# Side-chain swaps in a minibinder against CdiIo1

The binding site on CdiIo1, a protein from Pseudomonadota, poses a problem of mixed chemistry. Aromatic rings and prolines lie among acidic and basic side chains, so a binder has to cover nonpolar surface while accommodating the charges beside it.

Target sequence: MILDYEDDLEPVLELHCGDNSASSLAVVVEQPVWESIEKGIVNSFKFGGFVRVEVIRPKKSFVRQLSMKSLPGSFRINILTRSTNPKEEYLEWWGLDESPYRGMIKFGDDDFDSRTVCTDVSIAEAVFKELYETGDLDVGLSQMRSPWNLKP

Starting 63-residue minibinder: NSSISAKQRQKVEDYAKEHGYDMFAIEIVGDLAIVRFYQNLVVKEVVMFRIIGDDDLELLYSA

Modelled complex:
């Protein structure tokens, strides 16, 4: 009997991160420990930058990449999935649906709906920690939306 | 490594002109370019392109 090897083992992950501090270099860390991911999150939140975690295994995971792109004090999160439905291949984080604020804000060189820009780094930590521990997202998906499902 | 070329950006600009959009935003994630096209600050279309080499974008989905 052949066991499903990917279901029985820790996820295989790859961390890519960098920040805008004067001494920072972008790094790639194979099989990161959580502390490396968390340091990337904290530094990118503080200085601006990015954190990207790729799911190398299992190949059956829904999420294949989780990314945070940051300015000092704010960030956006997106995921790439393994879905064959193009509407689900790219998802982005959205704040609470009941927010009364509707508007565009500048994030970097572009404008985005303000509900897709987050300032609470504990949200990023929770989503990345779920991916780190399980190799996928379940609870973290509840705040992810396709941009096509939100067209006016 | 997460950028598009001037030729690829021109294709996005041409798309906007052809459809009458007055603004767009390009978000690059992996080998995808997610482009939001606007008219009067309202998103009118979101297009997902695959980034192909240095010269081309392949439209995967739009709505």
């Amino acid at each position: 009997m052949i066991l499903d090897y990917e279901d029985d083992l820790e996820p295989v992950l790859e961390l890519h991160c960098g920040d805008n501090s004067a001494s920072s270099l972008a790094v790639v860390v194979e099989q990161p420990v959580w502390e490396s991911i968390e340091k990337g999150i904290v530094n990118s939140f503080k200085f601006g930058g990015f954190v990207r975690v790729e799911v190398i295994r299992p190949k059956k995971s829904f999420v294949r990449q989780l990314s945070m792109k940051s300015l000092p004090g704010s960030f956006r999160i997106n995921i790439l999935t393994r879905s064959t439905n193009p509407k689900e291949e790219y998802l982005e984080w959205w704040g609470l649906d009941e927010s009364p604020y509707r508007g565009m804000i500048k994030f970097g060189d572009d404008d985005f709906d303000s509900r897709t820009v987050c300032t609470d780094v504990s949200i990023a930590e929770a989503v990345f920690k779920e991916l780190y521990e399980t190799g996928d997202l379940d609870v973290g998906l509840s705040q992810m939306r396709s941009p096509w499902n939100l067209k006016p | 490594n997460s950028s598009i070329s001037a030729k690829q950006r021109q294709k996005v600009e041409d798309y906007a002109k052809e459809h009458g959009y007055d603004m767009f935003a390009i978000e690059i994630v992996g080998d995808l370019a997610i482009v939001r096209f606007y008219q009067n600050l309202v998103v009118k279309e979101v297009v997902m392109f695959r980034i192909i080499g240095d010269d081309d974008l392949e439209l995967l989905y739009s709505a």

Each step applied one or two swaps to the running best, and only improvements were carried forward. All structures and outcomes were computed, and none was confirmed by experiment.

## 1. L32M

Binder Leu32, on strand 2, rested against target Glu89. L32M was predicted to be neutral for binding. Methionine kept that contact and also reached target Leu80, without evident benefit.

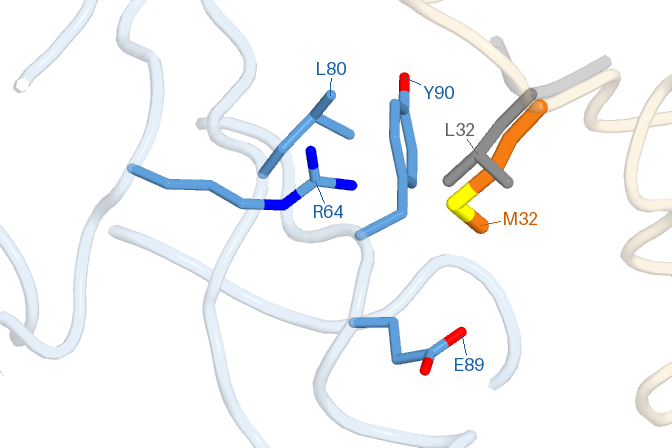
L32M, with the old side chain in gray, the new one in orange, and target Arg64, Leu80, Glu89 and Tyr90 in blue. In every panel, a dashed line is a polar contact in that particular model; the description keeps to bonds found in a majority of the models.

## 2. I34K+Y38M

On binder strand 2, Ile34 touched target Tyr90, while Tyr38 met target Met104 and hydrogen-bonded to the Asp111 backbone. Against I34K+Y38M, the running best held a large advantage in predicted binding. The variant could not be placed reliably on the target. Burying a lysine charge may have been costly, but the swaps were not tested separately.

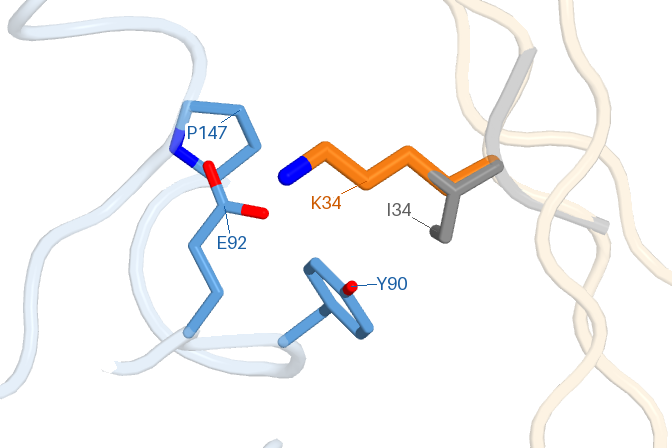
I34K, overlaid on the earlier pose, with target Tyr90, Glu92 and Pro147.

## 3. R36F

Binder Arg36, on strand 2, formed a salt bridge with target Glu92 and touched Phe112, but lay near the positive Arg76. With R36F, modelled binding got far better, and the swap was kept. Phenylalanine contacted target Glu92, Phe112 and Pro147. Among other shifts, binder Glu27 gained a salt bridge to target Lys69 and lost its hydrogen bond to Tyr90, while binder Ile26 gained a backbone hydrogen bond to target Asp110. Relief of charge repulsion probably let the sheet settle.

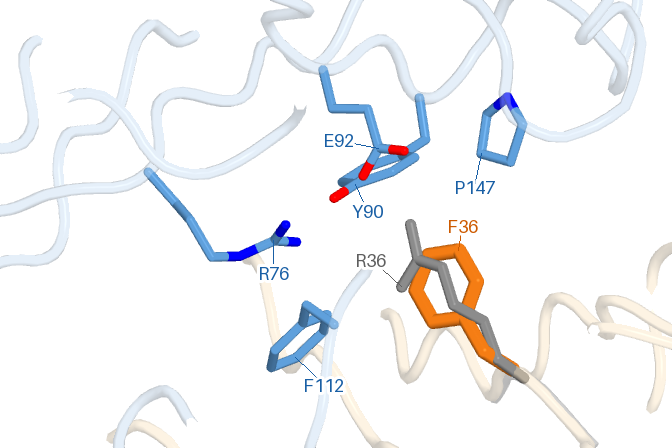
R36F with target Arg76, Tyr90, Glu92, Phe112 and Pro147.

## 4. M48R

Binder Met48, on strand 3, lay against target Pro86, Glu89 and Trp148. M48R was predicted to be unfavorable for binding. Arginine kept these neighbors and paired with Glu89, but binder Tyr38, Leu41 and Tyr61 lost contacts. The salt bridge apparently did not repay placing a charge beside nonpolar rings.

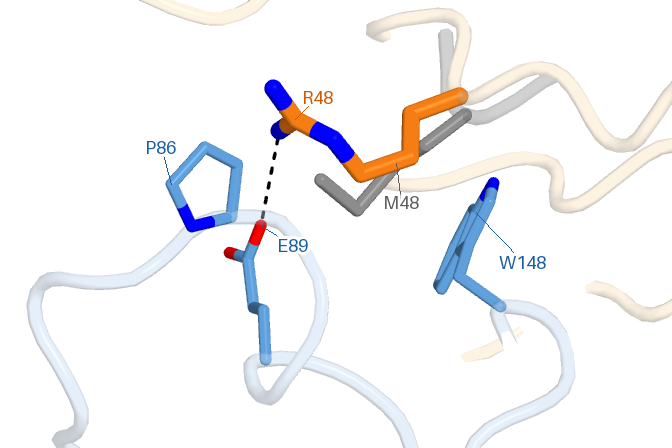
M48R with target Pro86, Glu89 and Trp148.

## 5. D31E+V47A

Binder Asp31, in a loop, had no stable target contact, and Val47, on strand 3, only grazed target Trp148. Against the running best, D31E+V47A had the advantage in predicted binding, and both swaps were kept. Glu31 formed a salt bridge with target Arg64, though close to the acidic Glu89, and binder Val29 regained a contact with target Asn78. Ala47 remained marginal. Glutamate's longer reach is a plausible cause, although neither swap was isolated.

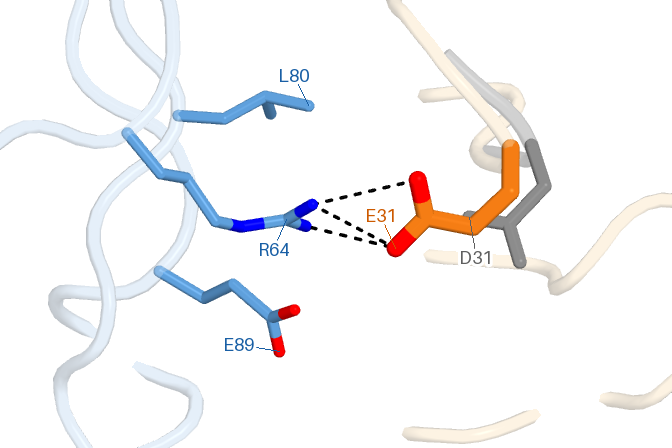
D31E with target Arg64, Leu80 and Glu89.

## 6. A63G

The binder's C-terminal Ala63 brushed target Trp148 and Lys151. With A63G, computed binding stayed about where it was. Glycine still brushed Trp148, suggesting that the methyl group mattered little.

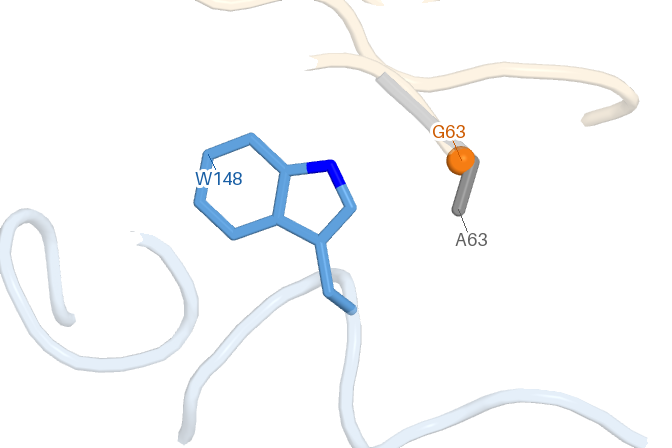
A63G with target Trp148.

## 7. E27D

Binder Glu27, on strand 1, formed salt bridges with target Lys69 and Arg76 and leaned on Tyr90. E27D was unfavorable for predicted binding. Aspartate retained these contacts and added hydrogen bonds to target Asn78 and Tyr90, while binder Leu41 left target Met104. The contacts did not readily explain the decline.

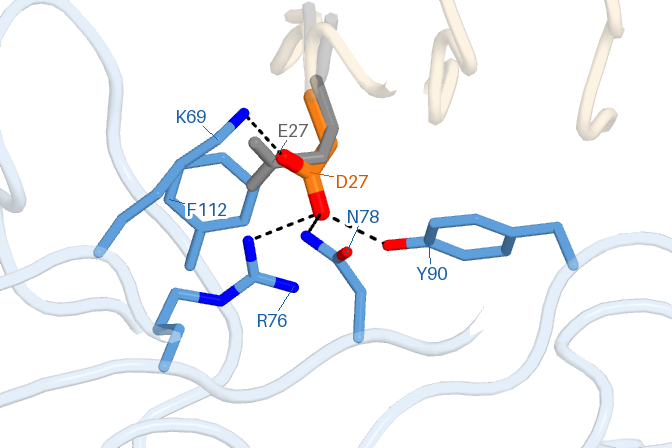
E27D with target Lys69, Arg76, Asn78, Tyr90 and Phe112.

## 8. I34F

Binder Ile34 sat against target Tyr90. Between I34F and the running best, predicted binding favored the running best. The ring touched target Leu80, Tyr90 and Trp148, but binder Glu31 lost its bridge to target Arg64, and binder Leu32 left target Glu89. The added bulk may have displaced the neighboring loop.

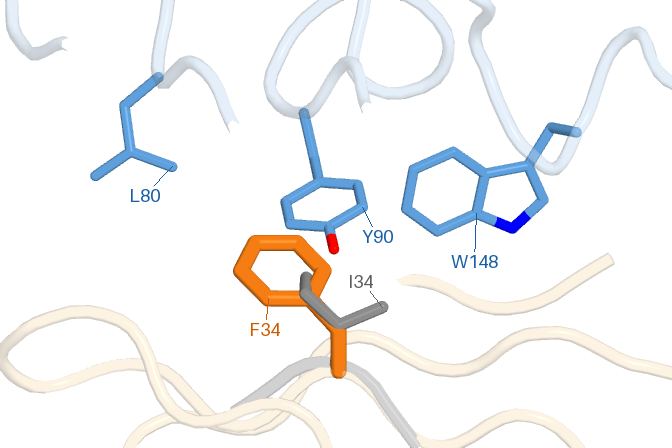
I34F with target Leu80, Tyr90 and Trp148.

## 9. Y61T

Binder Tyr61, on strand 4, covered target Pro86, Lys87 and Trp148. With Y61T, modelled binding got far worse. Threonine touched Pro86 and Trp148 but no longer Lys87, and was probably too small to replace the ring's surface.

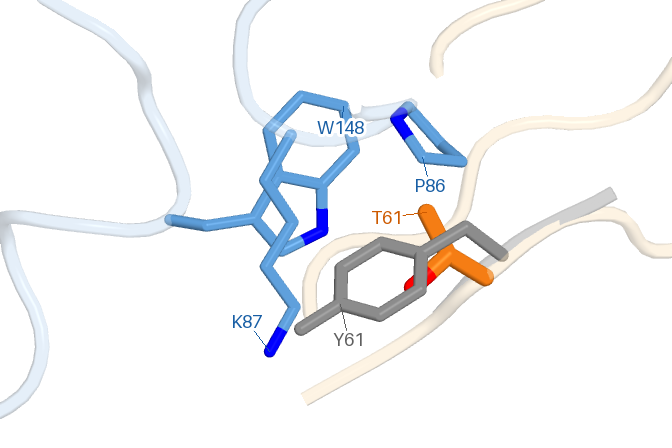
Y61T with target Pro86, Lys87 and Trp148.

## 10. N1Q

The binder's N-terminal Asn1 touched target Phe50. N1Q was predicted to be neutral for binding. Glutamine found no lasting partner, so the terminal contact appeared dispensable.

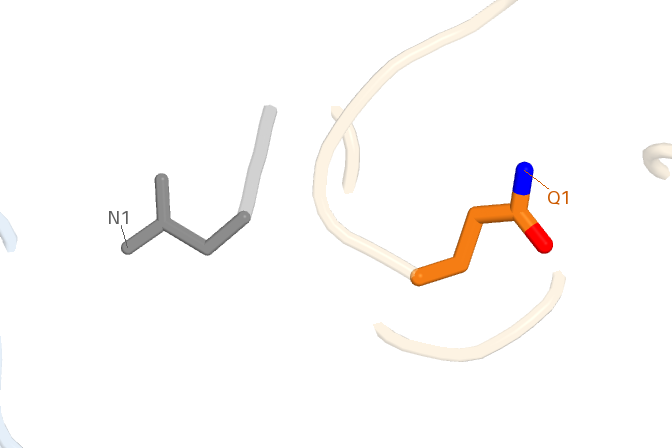
N1Q, with the old binder overlaid on the new pose and no target residue near enough to draw.

## 11. Y61I

Y61I replaced the binder ring lying across target Pro86, Lys87 and Trp148. The advantage in computed binding went to the running best. Isoleucine reached the same residues, although binder Met48 lost touch with target Glu89. A branched aliphatic group probably fitted this patch less well than a flat ring.

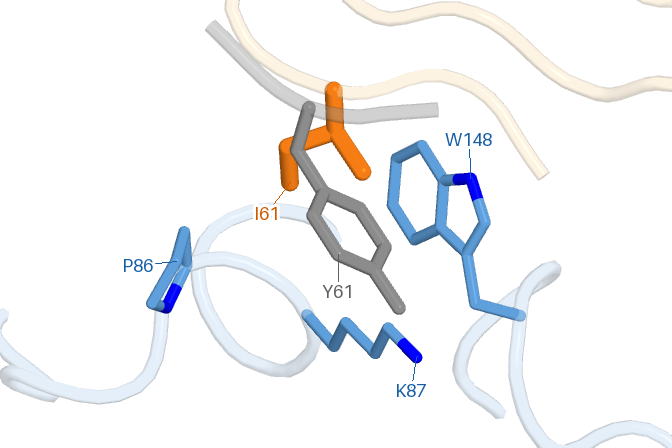
Y61I with target Pro86, Lys87 and Trp148.

## 12. L41G

Binder Leu41, in a loop, contacted target Met104. With L41G, predicted binding was essentially unchanged. Glycine scarcely reached Met104, implying that the leucine contributed little.

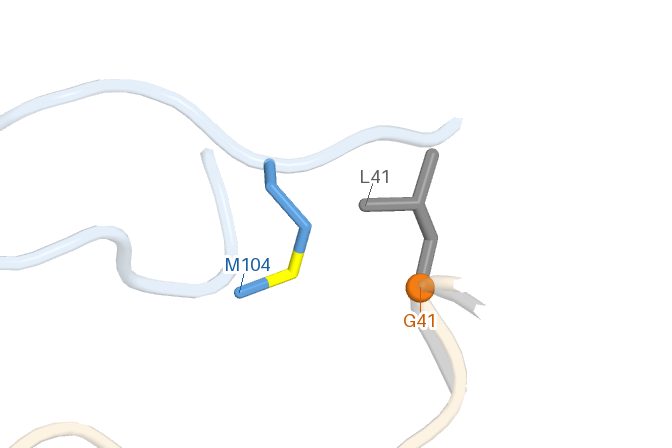
L41G with target Met104.

## 13. G30M

Binder Gly30, in a loop, skimmed target Gln65 and Leu80. G30M was neutral for modelled binding. Methionine settled against both and against target Arg64, but binder Val29 and Tyr38 lost interactions, perhaps cancelling the gain.

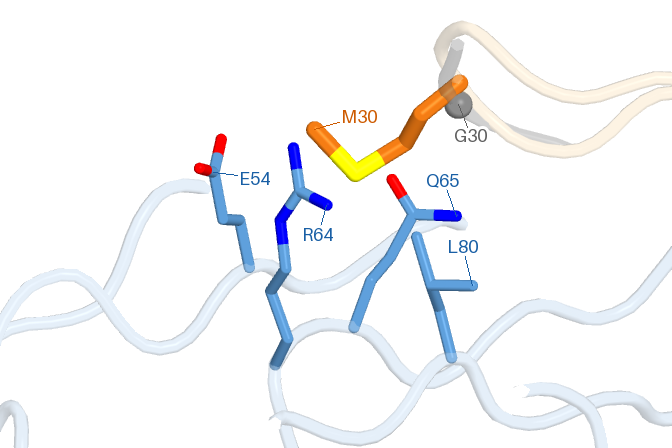
G30M with target Glu54, Arg64, Gln65 and Leu80.

## 14. L32R

L32R put a positive charge where binder Leu32 touched target Glu89. In predicted binding, the variant roughly tied with the running best. Arginine formed a salt bridge with Glu89 but approached target Arg64, so attraction and repulsion may have balanced.

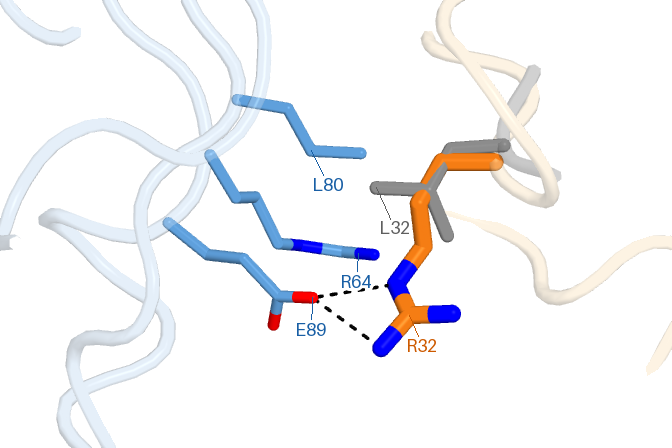
L32R with target Arg64, Leu80 and Glu89.

## 15. Y61F

Y61F removed the hydroxyl from binder Tyr61, the partner of target Pro86, Lys87 and Trp148. Computed binding stayed about level. Phenylalanine preserved those contacts. Together with the threonine and isoleucine variants, this pointed to the aromatic ring as the useful feature.

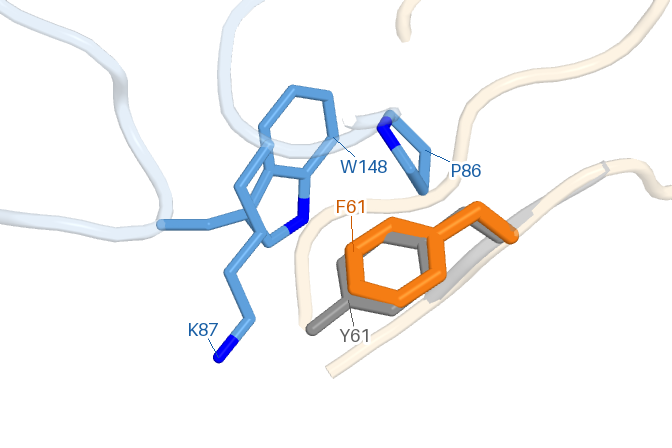
Y61F with target Pro86, Lys87 and Trp148.

## 16. D22S

Binder Asp22, on strand 1, made no persistent contact with the target. D22S was predicted to be neutral for binding. Serine made none either, consistent with a position outside the interface.

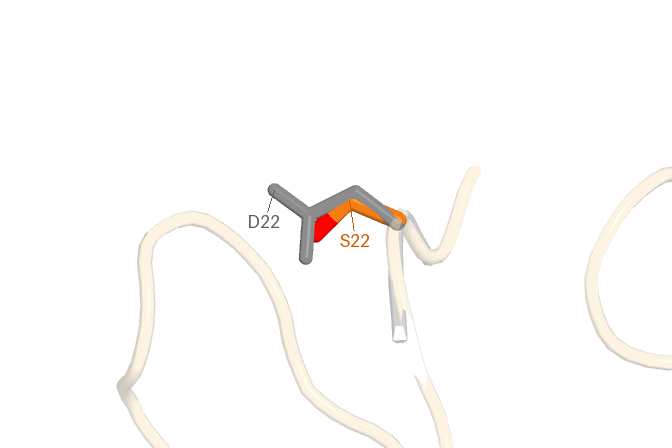
D22S, with no target residue near enough to draw.

## 17. I28P

Binder Ile28, on strand 1, hydrogen-bonded through its backbone to target Lys69. Against the running best, I28P had the advantage in predicted binding and was kept. The bond persisted, as proline's carbonyl can still accept one, while binder Tyr38 lost its bond to target Asp111 and binder Leu41 left target Met104. The contacts did not explain the gain, though proline may have stiffened the backbone in a suitable shape.

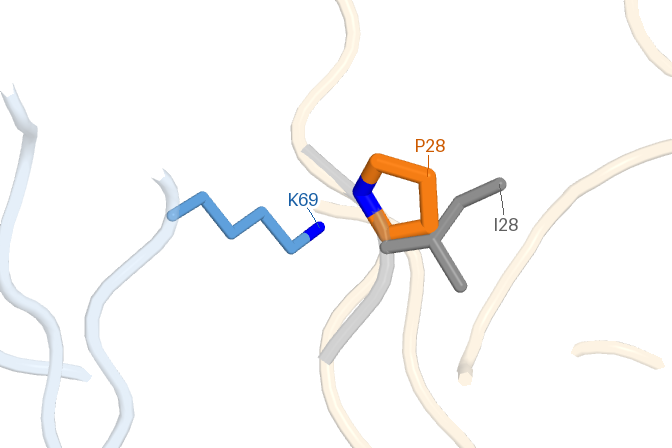
I28P with target Lys69.

## 18. F36A

Binder Phe36 lay against target Phe112 and Pro147. With F36A, modelled binding stayed much the same. Alanine held no stable contact, and binder Ala25 parted from target Asp110. The large gain in step 3 therefore probably owed more to removing arginine than to adding a ring.

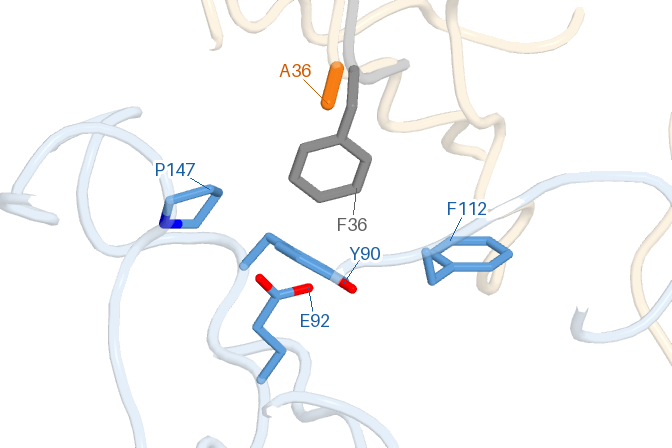
F36A with target Tyr90, Glu92, Phe112 and Pro147.

## The best design and what the predictions favor

The best design carried I28P+D31E+R36F+V47A and was predicted to bind far better than the start, with a confidently modelled interface.

Final sequence: NSSISAKQRQKVEDYAKEHGYDMFAIEPVGELAIVFFYQNLVVKEVAMFRIIGDDDLELLYSA

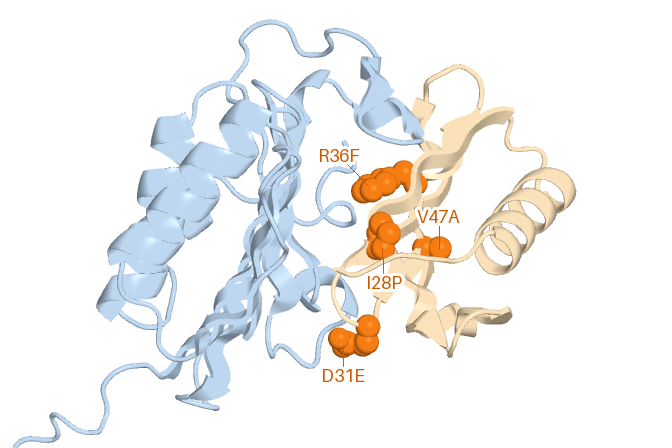
The final complex, with the target in pale blue, the binder in pale orange and side chains differing from the start as orange spheres.

The predictions favored a binder sheet with well-fitted nonpolar side chains. Target Pro86, Lys87 and Trp148 were best served by an aromatic ring at binder position 61, with methionine preferred to arginine at 48. Target Tyr90 suited isoleucine at binder position 34 better than phenylalanine. Binder Val29 and Val46 added packing but were never varied.

Among charged positions, the predictions favored glutamate over aspartate at binder position 27, facing target Lys69 and Arg76. Glutamate at binder position 31, facing target Arg64, was favored in combination with V47A. Proline was preferred at binder position 28, whereas position 36 accepted phenylalanine or alanine, and extra contacts at 30 and 32 brought no clear benefit. The features to avoid in the binder, by these predictions, were arginine at 36 or 48, a shorter acid at 27, a bulky ring or possibly a charge at 34, and loss of the ring at 61.